# A minibinder against a Maritimibacter DUF3859 protein

We start with a 72-residue minibinder that lays its first strand alongside a strand of its target, a DUF3859 domain-containing protein from Maritimibacter, and rests two helices on the neighboring surface.

Starting binder: DETDLRYYRFNLLLDGGVQVLRRSDPNDFPKPDSEVTLSRAEVEEVIERNGGDLERVKRDLLARFRERIAAA

Target: MFPIRALALSLVLAPAPVLAADHVTSPMILEDFGIFCPRESSGQREAPGTERGFIELIEGEVHPDFFGNIVPGTLDISFGIRFMLEPGQGERVVDVVTSHPPMGPTGATEERYDSIVNDFSASISLFTFDDPYEVVLGEWSFAVELDGVEVLRKTFVVVPPDDTLVSPALCRGPSLMM

The two are predicted to dock like this:
């Protein structure tokens, strides 16, 4: 029988309210994070570790429209991180791990895909609420693993949309001049 | 430039307010040069006044930041 308690619990012993606190460890840099207004993707890439089985590609440099970790739980809003490597690191492959409350019929709480990160421009990892089942209120996080080691974690809180004043209407909706 | 949005960050607050932060370098992320917090009521007024147009909203928030700083 597998011993159940050891790792899951006093895990941190550092009695953090979450299993892992937000952090950034060299050689990772967290450039910024927040909420992104709707935009069109430039394509898709297979990502079997995600509920949808793919991730959408974003062309060009994209920055948060609003900063911070409070996310209105409504369709068409995106949120996430911009991150890169310290100078001299070149280009490397990382795993991006998105954690969230149980989602969809599977009750999945984690999605994982690989990404390329470099030391000359920021990479972007976003989650977009495209379908109603994806709008799960509560604590979400983005983590980045380099060589199997978590070097970045950023936590967000998805809240009922009326708790904030940000909405797709403020972003001028999906018909923005893209 | 004091009107260049690249020098400003707009932080969404849980209560519906917005914190406006100014930096001396748009690519520098340490502490801001100055900051002003606008209340939910102020933000609601800005959004309504500007018809929900994000750029106009940001410009108006920036104008209120500058007015607040000038009054200090």
């Amino acid at each position: 029988m597998f011993p159940i308690r050891a790792l899951a619990l006093s895990l941190v012993l550092a009695p953090a309210p979450v299993l892992a606190a937000d952090h950034v460890t060299s050689p990772m840099i967290l450039e910024d994070f927040g909420i992104f207004c709707p935009r069109e993707s430039s394509g898709q890439r297979e990502a079997p570790g995600t509920e949808r089985g793919f991730i959408e590609l974003i062309e060009g440099e994209v920055h948060p429209d609003f900063f911070g970790n409070i996310v209105p739980g409504t369709l068409d809003i995106s949120f996430g991180i911009r991150f890169m490597l310290e100078p001299g690191q070149g280009e490397r492959v990382v795993d991006v791990v998105t954690s969230h409350p149980p989602m969809g019929p599977t009750g999945a709480t984690e999605e994982r895909y690989d990404s390329i990160v470099n030391d000359f421009s920021a990479s972007i990892s976003l989650f977009t609420f495209d379908d109603p089942y994806e709008v799960v209120l509560g604590e979400w996080s983005f983590a980045v693993e380099l060589d199997g080691v978590e070097v970045l974690r950023k936590t967000f809180v998805v809240v009922p949309p009326d708790d904030t004043l940000v909405s797709p209407a403020l972003c001028r909706g999906p018909s923005l001049m893209m | 430039d004091e009107t260049d949005l690249r020098y400003y960050r707009f932080n969404l607050l849980l209560d519906g307010g917005v914190q406006v932060l100014r930096r001396s370098d748009p690519n520098d992320f340490p502490k801001p040069d100055s900051e002003v917090t606008l209340s939910r009521a102020e933000v609601e007024e800005v959004i309504e006044r500007n018809g929900g147009d994000l750029e106009r909203v940001k410009r108006d928030l920036l104008a209120r930041f500058r007015e607040r700083i000038a009054a200090a």

The binder's Phe10 and Leu12 make backbone hydrogen bonds with target Phe67 and pack against target Phe66. Its first helix gathers around target Leu165, while its second meets target Asp65, Phe66 and Leu170. All structures and effects on binding here are computed, not measured, and reflect a prediction model's view of the interface. We compare each mutant of the binder with the reference, the best design so far.

1. L14P gives a far better predicted binder and becomes the reference. In the loop after the first strand, proline touches target Ile70 just as leucine does, and binder Leu21 gains contact with target Phe67. Proline's ring may hold the loop in a shape that seats the neighboring strands.

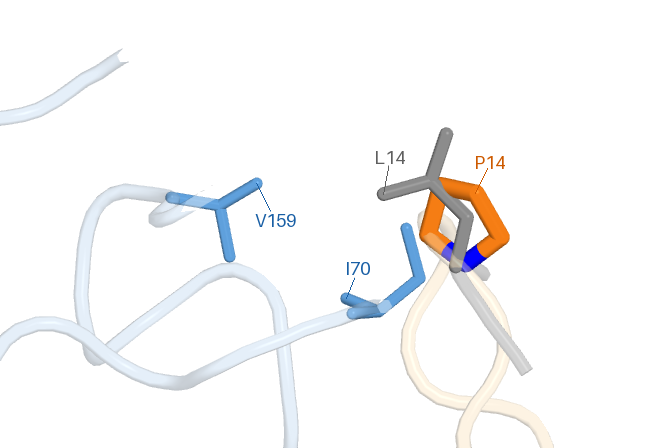
L14P beside target Ile70 and Val159, with the old side chain gray, the new one orange and target residues blue. Dashes in these pictures mark polar contacts in a single prediction; the text follows the consensus of the predictions, so the two can differ.

2. V43Q ranks far worse and is dropped. Val43, in the binder's first helix, rests on target Leu165; with glutamine, the binder cannot be placed reliably. A longer, polar side chain probably suits this greasy contact poorly.

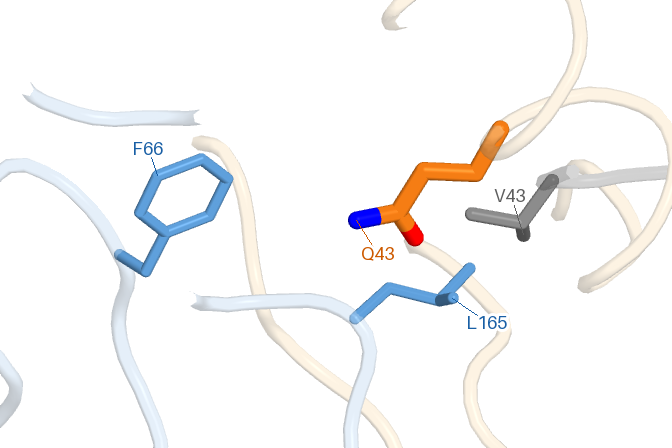
V43Q with target Phe66 and Leu165.

3. N11A ranks better, so we carry it forward. Both side chains lie against target Phe67, while binder Leu12 gains target Thr164 and loses its backbone hydrogen bond to Phe67. A methyl group may suit the aromatic ring better than a polar amide does.

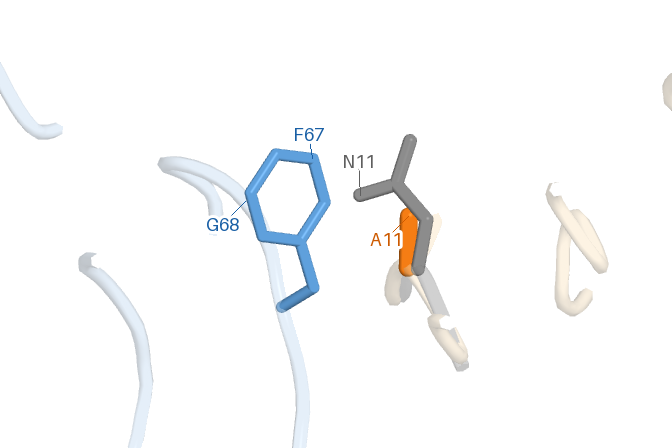
N11A with target Phe67 and Gly68.

4. F10I/F29E/I47Q is a far poorer predicted binder, and the reference stands. Ile10 keeps phenylalanine's strand contacts. Binder loop residue Phe29 lies across target Glu31, Asp32, Phe33 and Phe67, which glutamate only grazes, perhaps repelled by the acids. Gln47 trades packing on target Leu165 for a hydrogen bond to its backbone and contact with target Leu170, and binder Val43 loses Leu165 too. We cannot assign the damage to any one substitution.

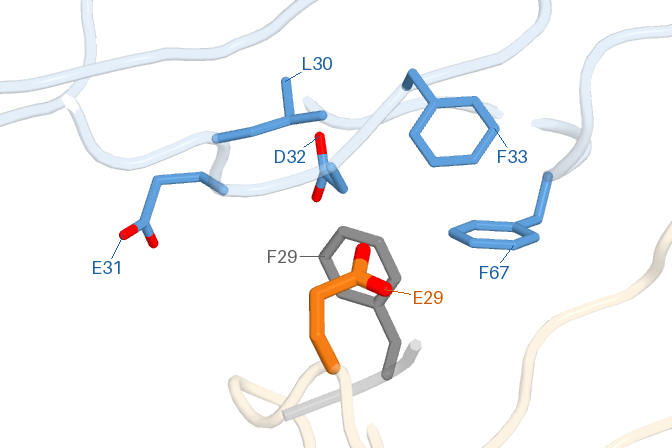
F29E with target Leu30, Glu31, Asp32, Phe33 and Phe67.

5. With A11M the ranking hardly moves, and alanine stays. Methionine reaches target Gly68 as well as Phe67, and binder Leu12 recovers its backbone hydrogen bond. There seems to be room for a longer nonpolar side chain, but no reward.

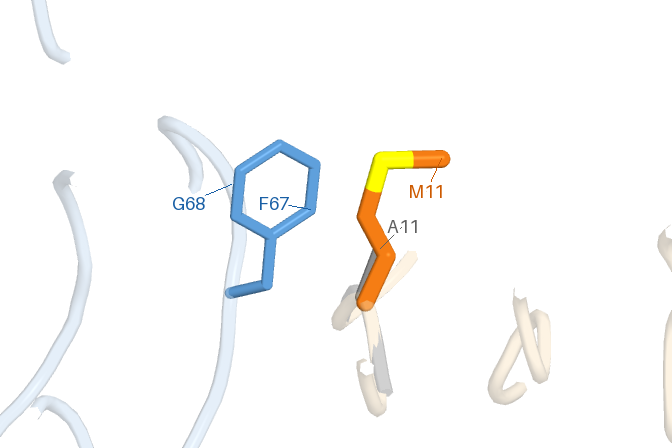
A11M with target Phe67 and Gly68.

6. F29L ranks about level with the reference and is not kept. Leucine covers much the same patch as phenylalanine, exchanging target Asp32 for Leu30, which suggests that an aromatic ring is dispensable here.

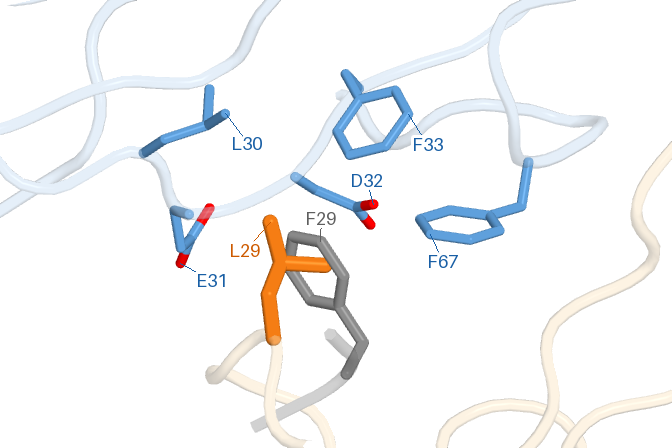
F29L with target Leu30, Glu31, Asp32, Phe33 and Phe67.

7. F10V makes a much poorer predicted binder, so we keep phenylalanine. Binder Phe10 leans on target Phe66 while its backbone pairs with target Phe67; the valine mutant has no dependable placement. Valine favors strands, so the likelier problem is the loss of the large ring.

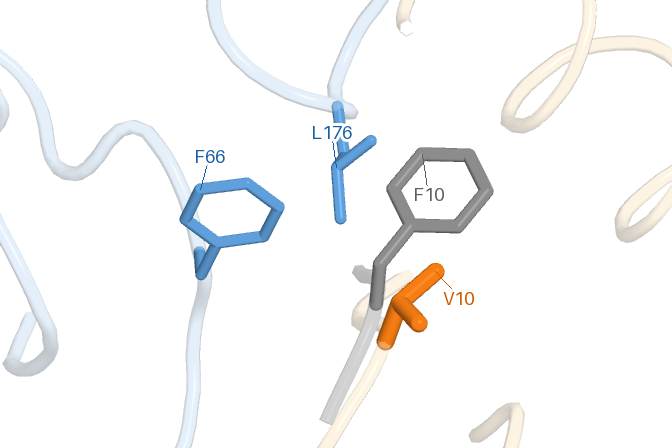
F10V with target Phe66 and Leu176.

8. L12P is a better predicted binder and our new reference. Proline retains leucine's contacts with target Ile35, Phe66, Thr164 and Val166, but not Pro72. Binder Phe10 also loses target Phe66, and binder Phe29 loses target Glu31. Proline cannot donate a backbone hydrogen bond, but the reference already lacks the one this position originally made. The contacts do not explain the gain; a stiffer backbone might.

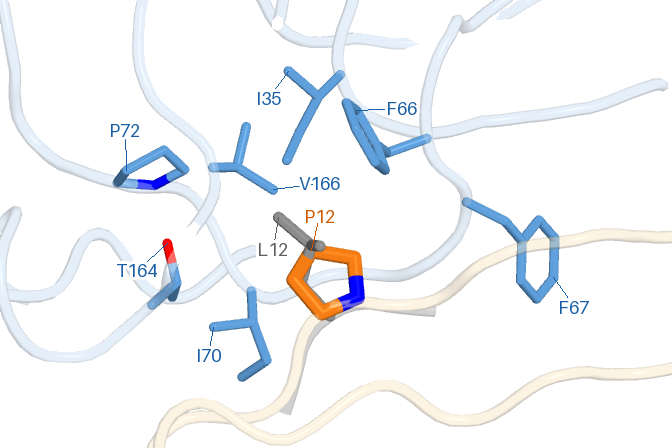
L12P among target Ile35, Phe66, Phe67, Ile70, Pro72, Thr164 and Val166.

9. L62A leaves the ranking essentially unchanged, and we set it aside. At this position in the binder's second helix, neither side chain keeps in touch with the target.

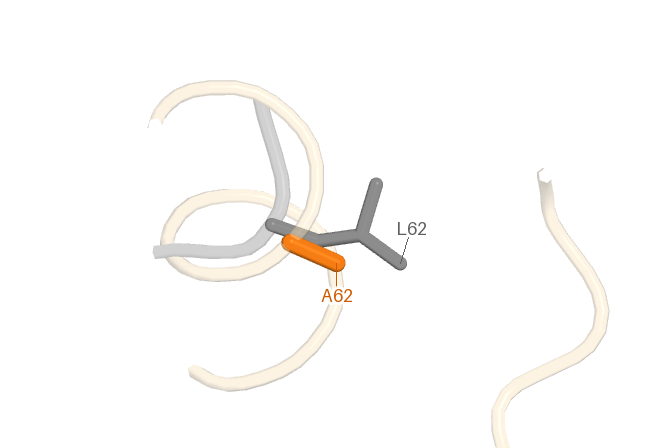
L62A, with no target residue near enough to draw.

10. F29I ranks about the same, so the reference holds. By now binder Phe29 has no consistent target contact, whereas isoleucine lies against the target from Leu30 to Phe33 and at Phe67. Added contact need not improve a prediction.

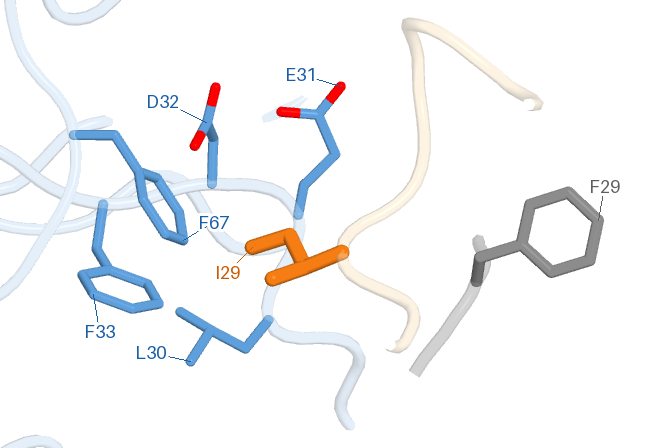
F29I, with the old binder overlaid on the new pose, near target Leu30 to Phe33 and Phe67.

11. P30Y is neither a better nor a poorer predicted binder, and proline stays. This binder loop proline has no lasting contact with the target. Tyrosine packs against target Leu30 and hydrogen-bonds to its backbone, without evident benefit.

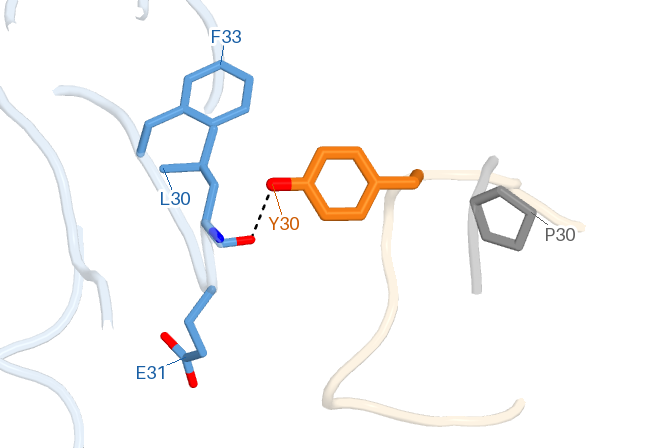
P30Y with target Leu30, Glu31 and Phe33.

12. A11N ranks far worse and is discarded. Asparagine still touches target Phe67, but binder Arg40 loses its hydrogen bond to the backbone of target Asp163, and binder Asp53 parts from target Pro174. Since the larger methionine is tolerated in mutant 5, polarity or backbone preference is a likelier cause than size.

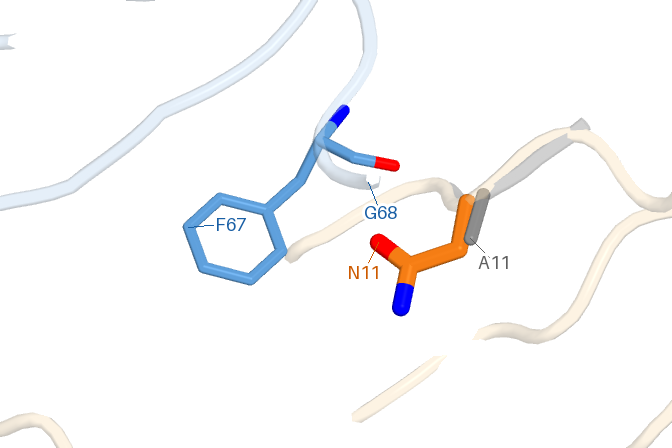
A11N with target Phe67 and Gly68.

13. For D60E the ranking is much the same, and we retain aspartate. The substitution preserves the charge at a second-helix position where neither residue steadily engages the target.

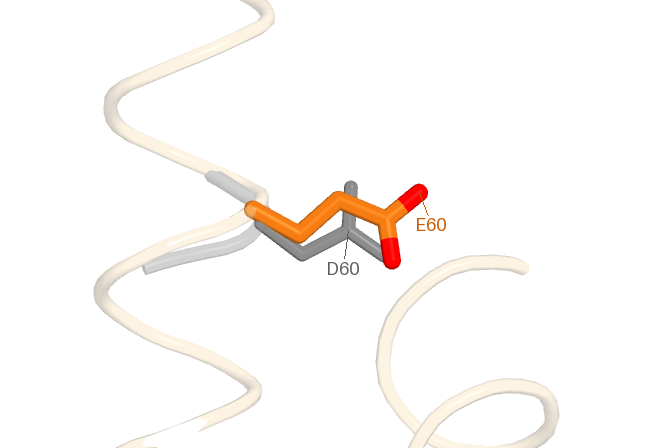
D60E, with no target residue within drawing range.

14. L54V ranks alongside the reference without replacing it. Leucine, in the binder's second helix, packs against target Phe66 and Leu170. Valine keeps Phe66 and meets Leu170 through a backbone hydrogen bond, so a smaller hydrophobic residue appears sufficient.

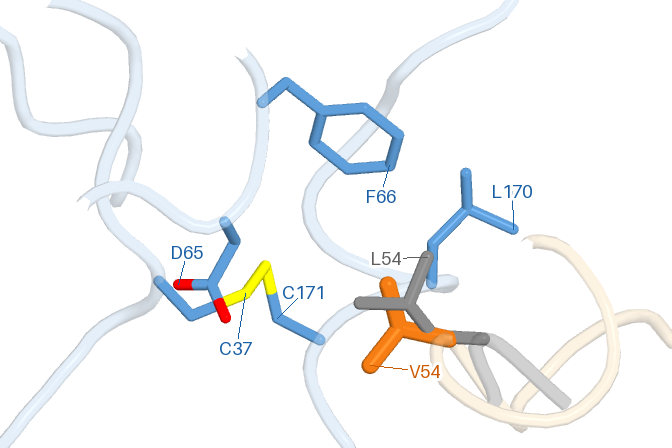
L54V with target Cys37, Asp65, Phe66, Leu170 and Cys171.

15. L21F/R40F/V57W yields a far poorer predicted binder and is dropped. In the reference, Leu21 touches target Phe67, and Val57 grazes target Leu170. Binder Arg40 rests on target Leu165 and hydrogen-bonds to the backbone of target Asp162 and Asp163. The mutant cannot be positioned with confidence. Phenylalanine cannot replace arginine's hydrogen bonds, and the new rings may crowd the structure, but these effects are not separated.

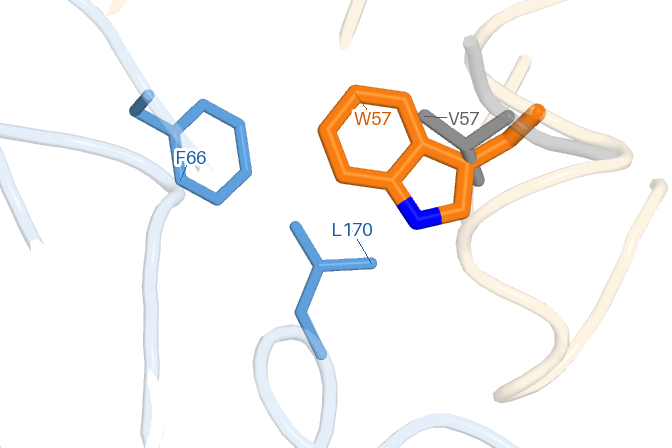
V57W, with the mutant overlaid on the earlier design's pose, near target Phe66 and Leu170.

16. R23Y/F29I/P30Y ranks better and becomes the reference. None of the replaced loop residues holds a steady target contact. Now Ile29 packs against target Glu31, Asp32, Phe33 and Phe67, while Tyr23 brushes target Phe67 and Tyr30 brushes target Leu30. F29I and P30Y are each neutral alone, and R23Y is never tried alone, so the gain could come from Tyr23 or from the combination.

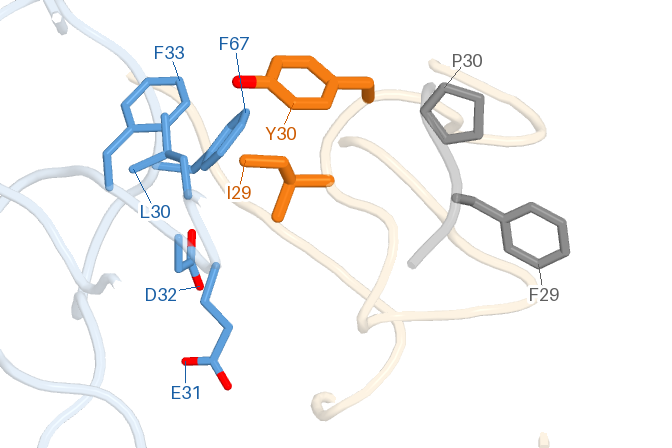
F29I/P30Y, with the old binder overlaid on the new pose, near target Leu30 to Phe33 and Phe67.

The best design overall is mutant 16, carrying N11A/L12P/L14P/R23Y/F29I/P30Y. It ranks far better than the start, and its interface is predicted with confidence.

Final binder: DETDLRYYRFAPLPDGGVQVLRYSDPNDIYKPDSEVTLSRAEVEEVIERNGGDLERVKRDLLARFRERIAAA

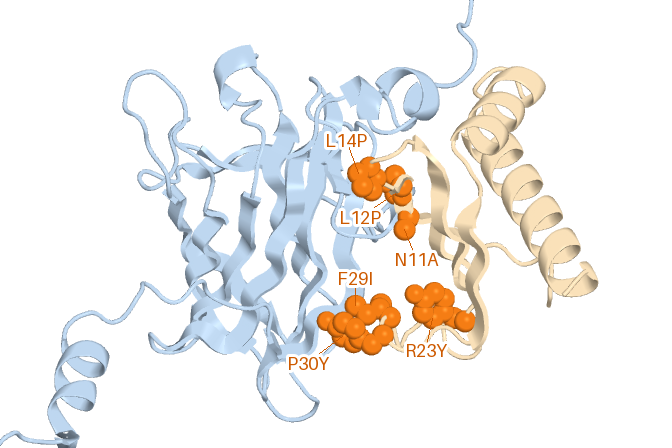
The whole final complex, with the target pale blue, the binder pale orange and side chains that differ from the start as orange spheres.

So what does this target want from a binder? The predictions favor a strand paired with target Phe67, carrying phenylalanine at binder position 10 and a nonpolar residue at 11, where alanine is enough. They favor proline at 12, against target Ile35, Phe66 and Val166, and again at 14, against target Ile70. In the binder's loop, Tyr23, Ile29 and Tyr30 are favored as a set.

On the helices, the best-ranked designs keep hydrophobic Val43 and Ile47 against target Leu165, Arg40 bonded to the nearby target backbone, and leucine or valine at 54 against target Phe66. Binder positions 60 and 62 tolerate the substitutions tried. The predictions argue against valine at 10, asparagine at 11 and glutamine at 43, and, as combinations only, against the more polar F10I/F29E/I47Q and the bulky aromatic L21F/R40F/V57W.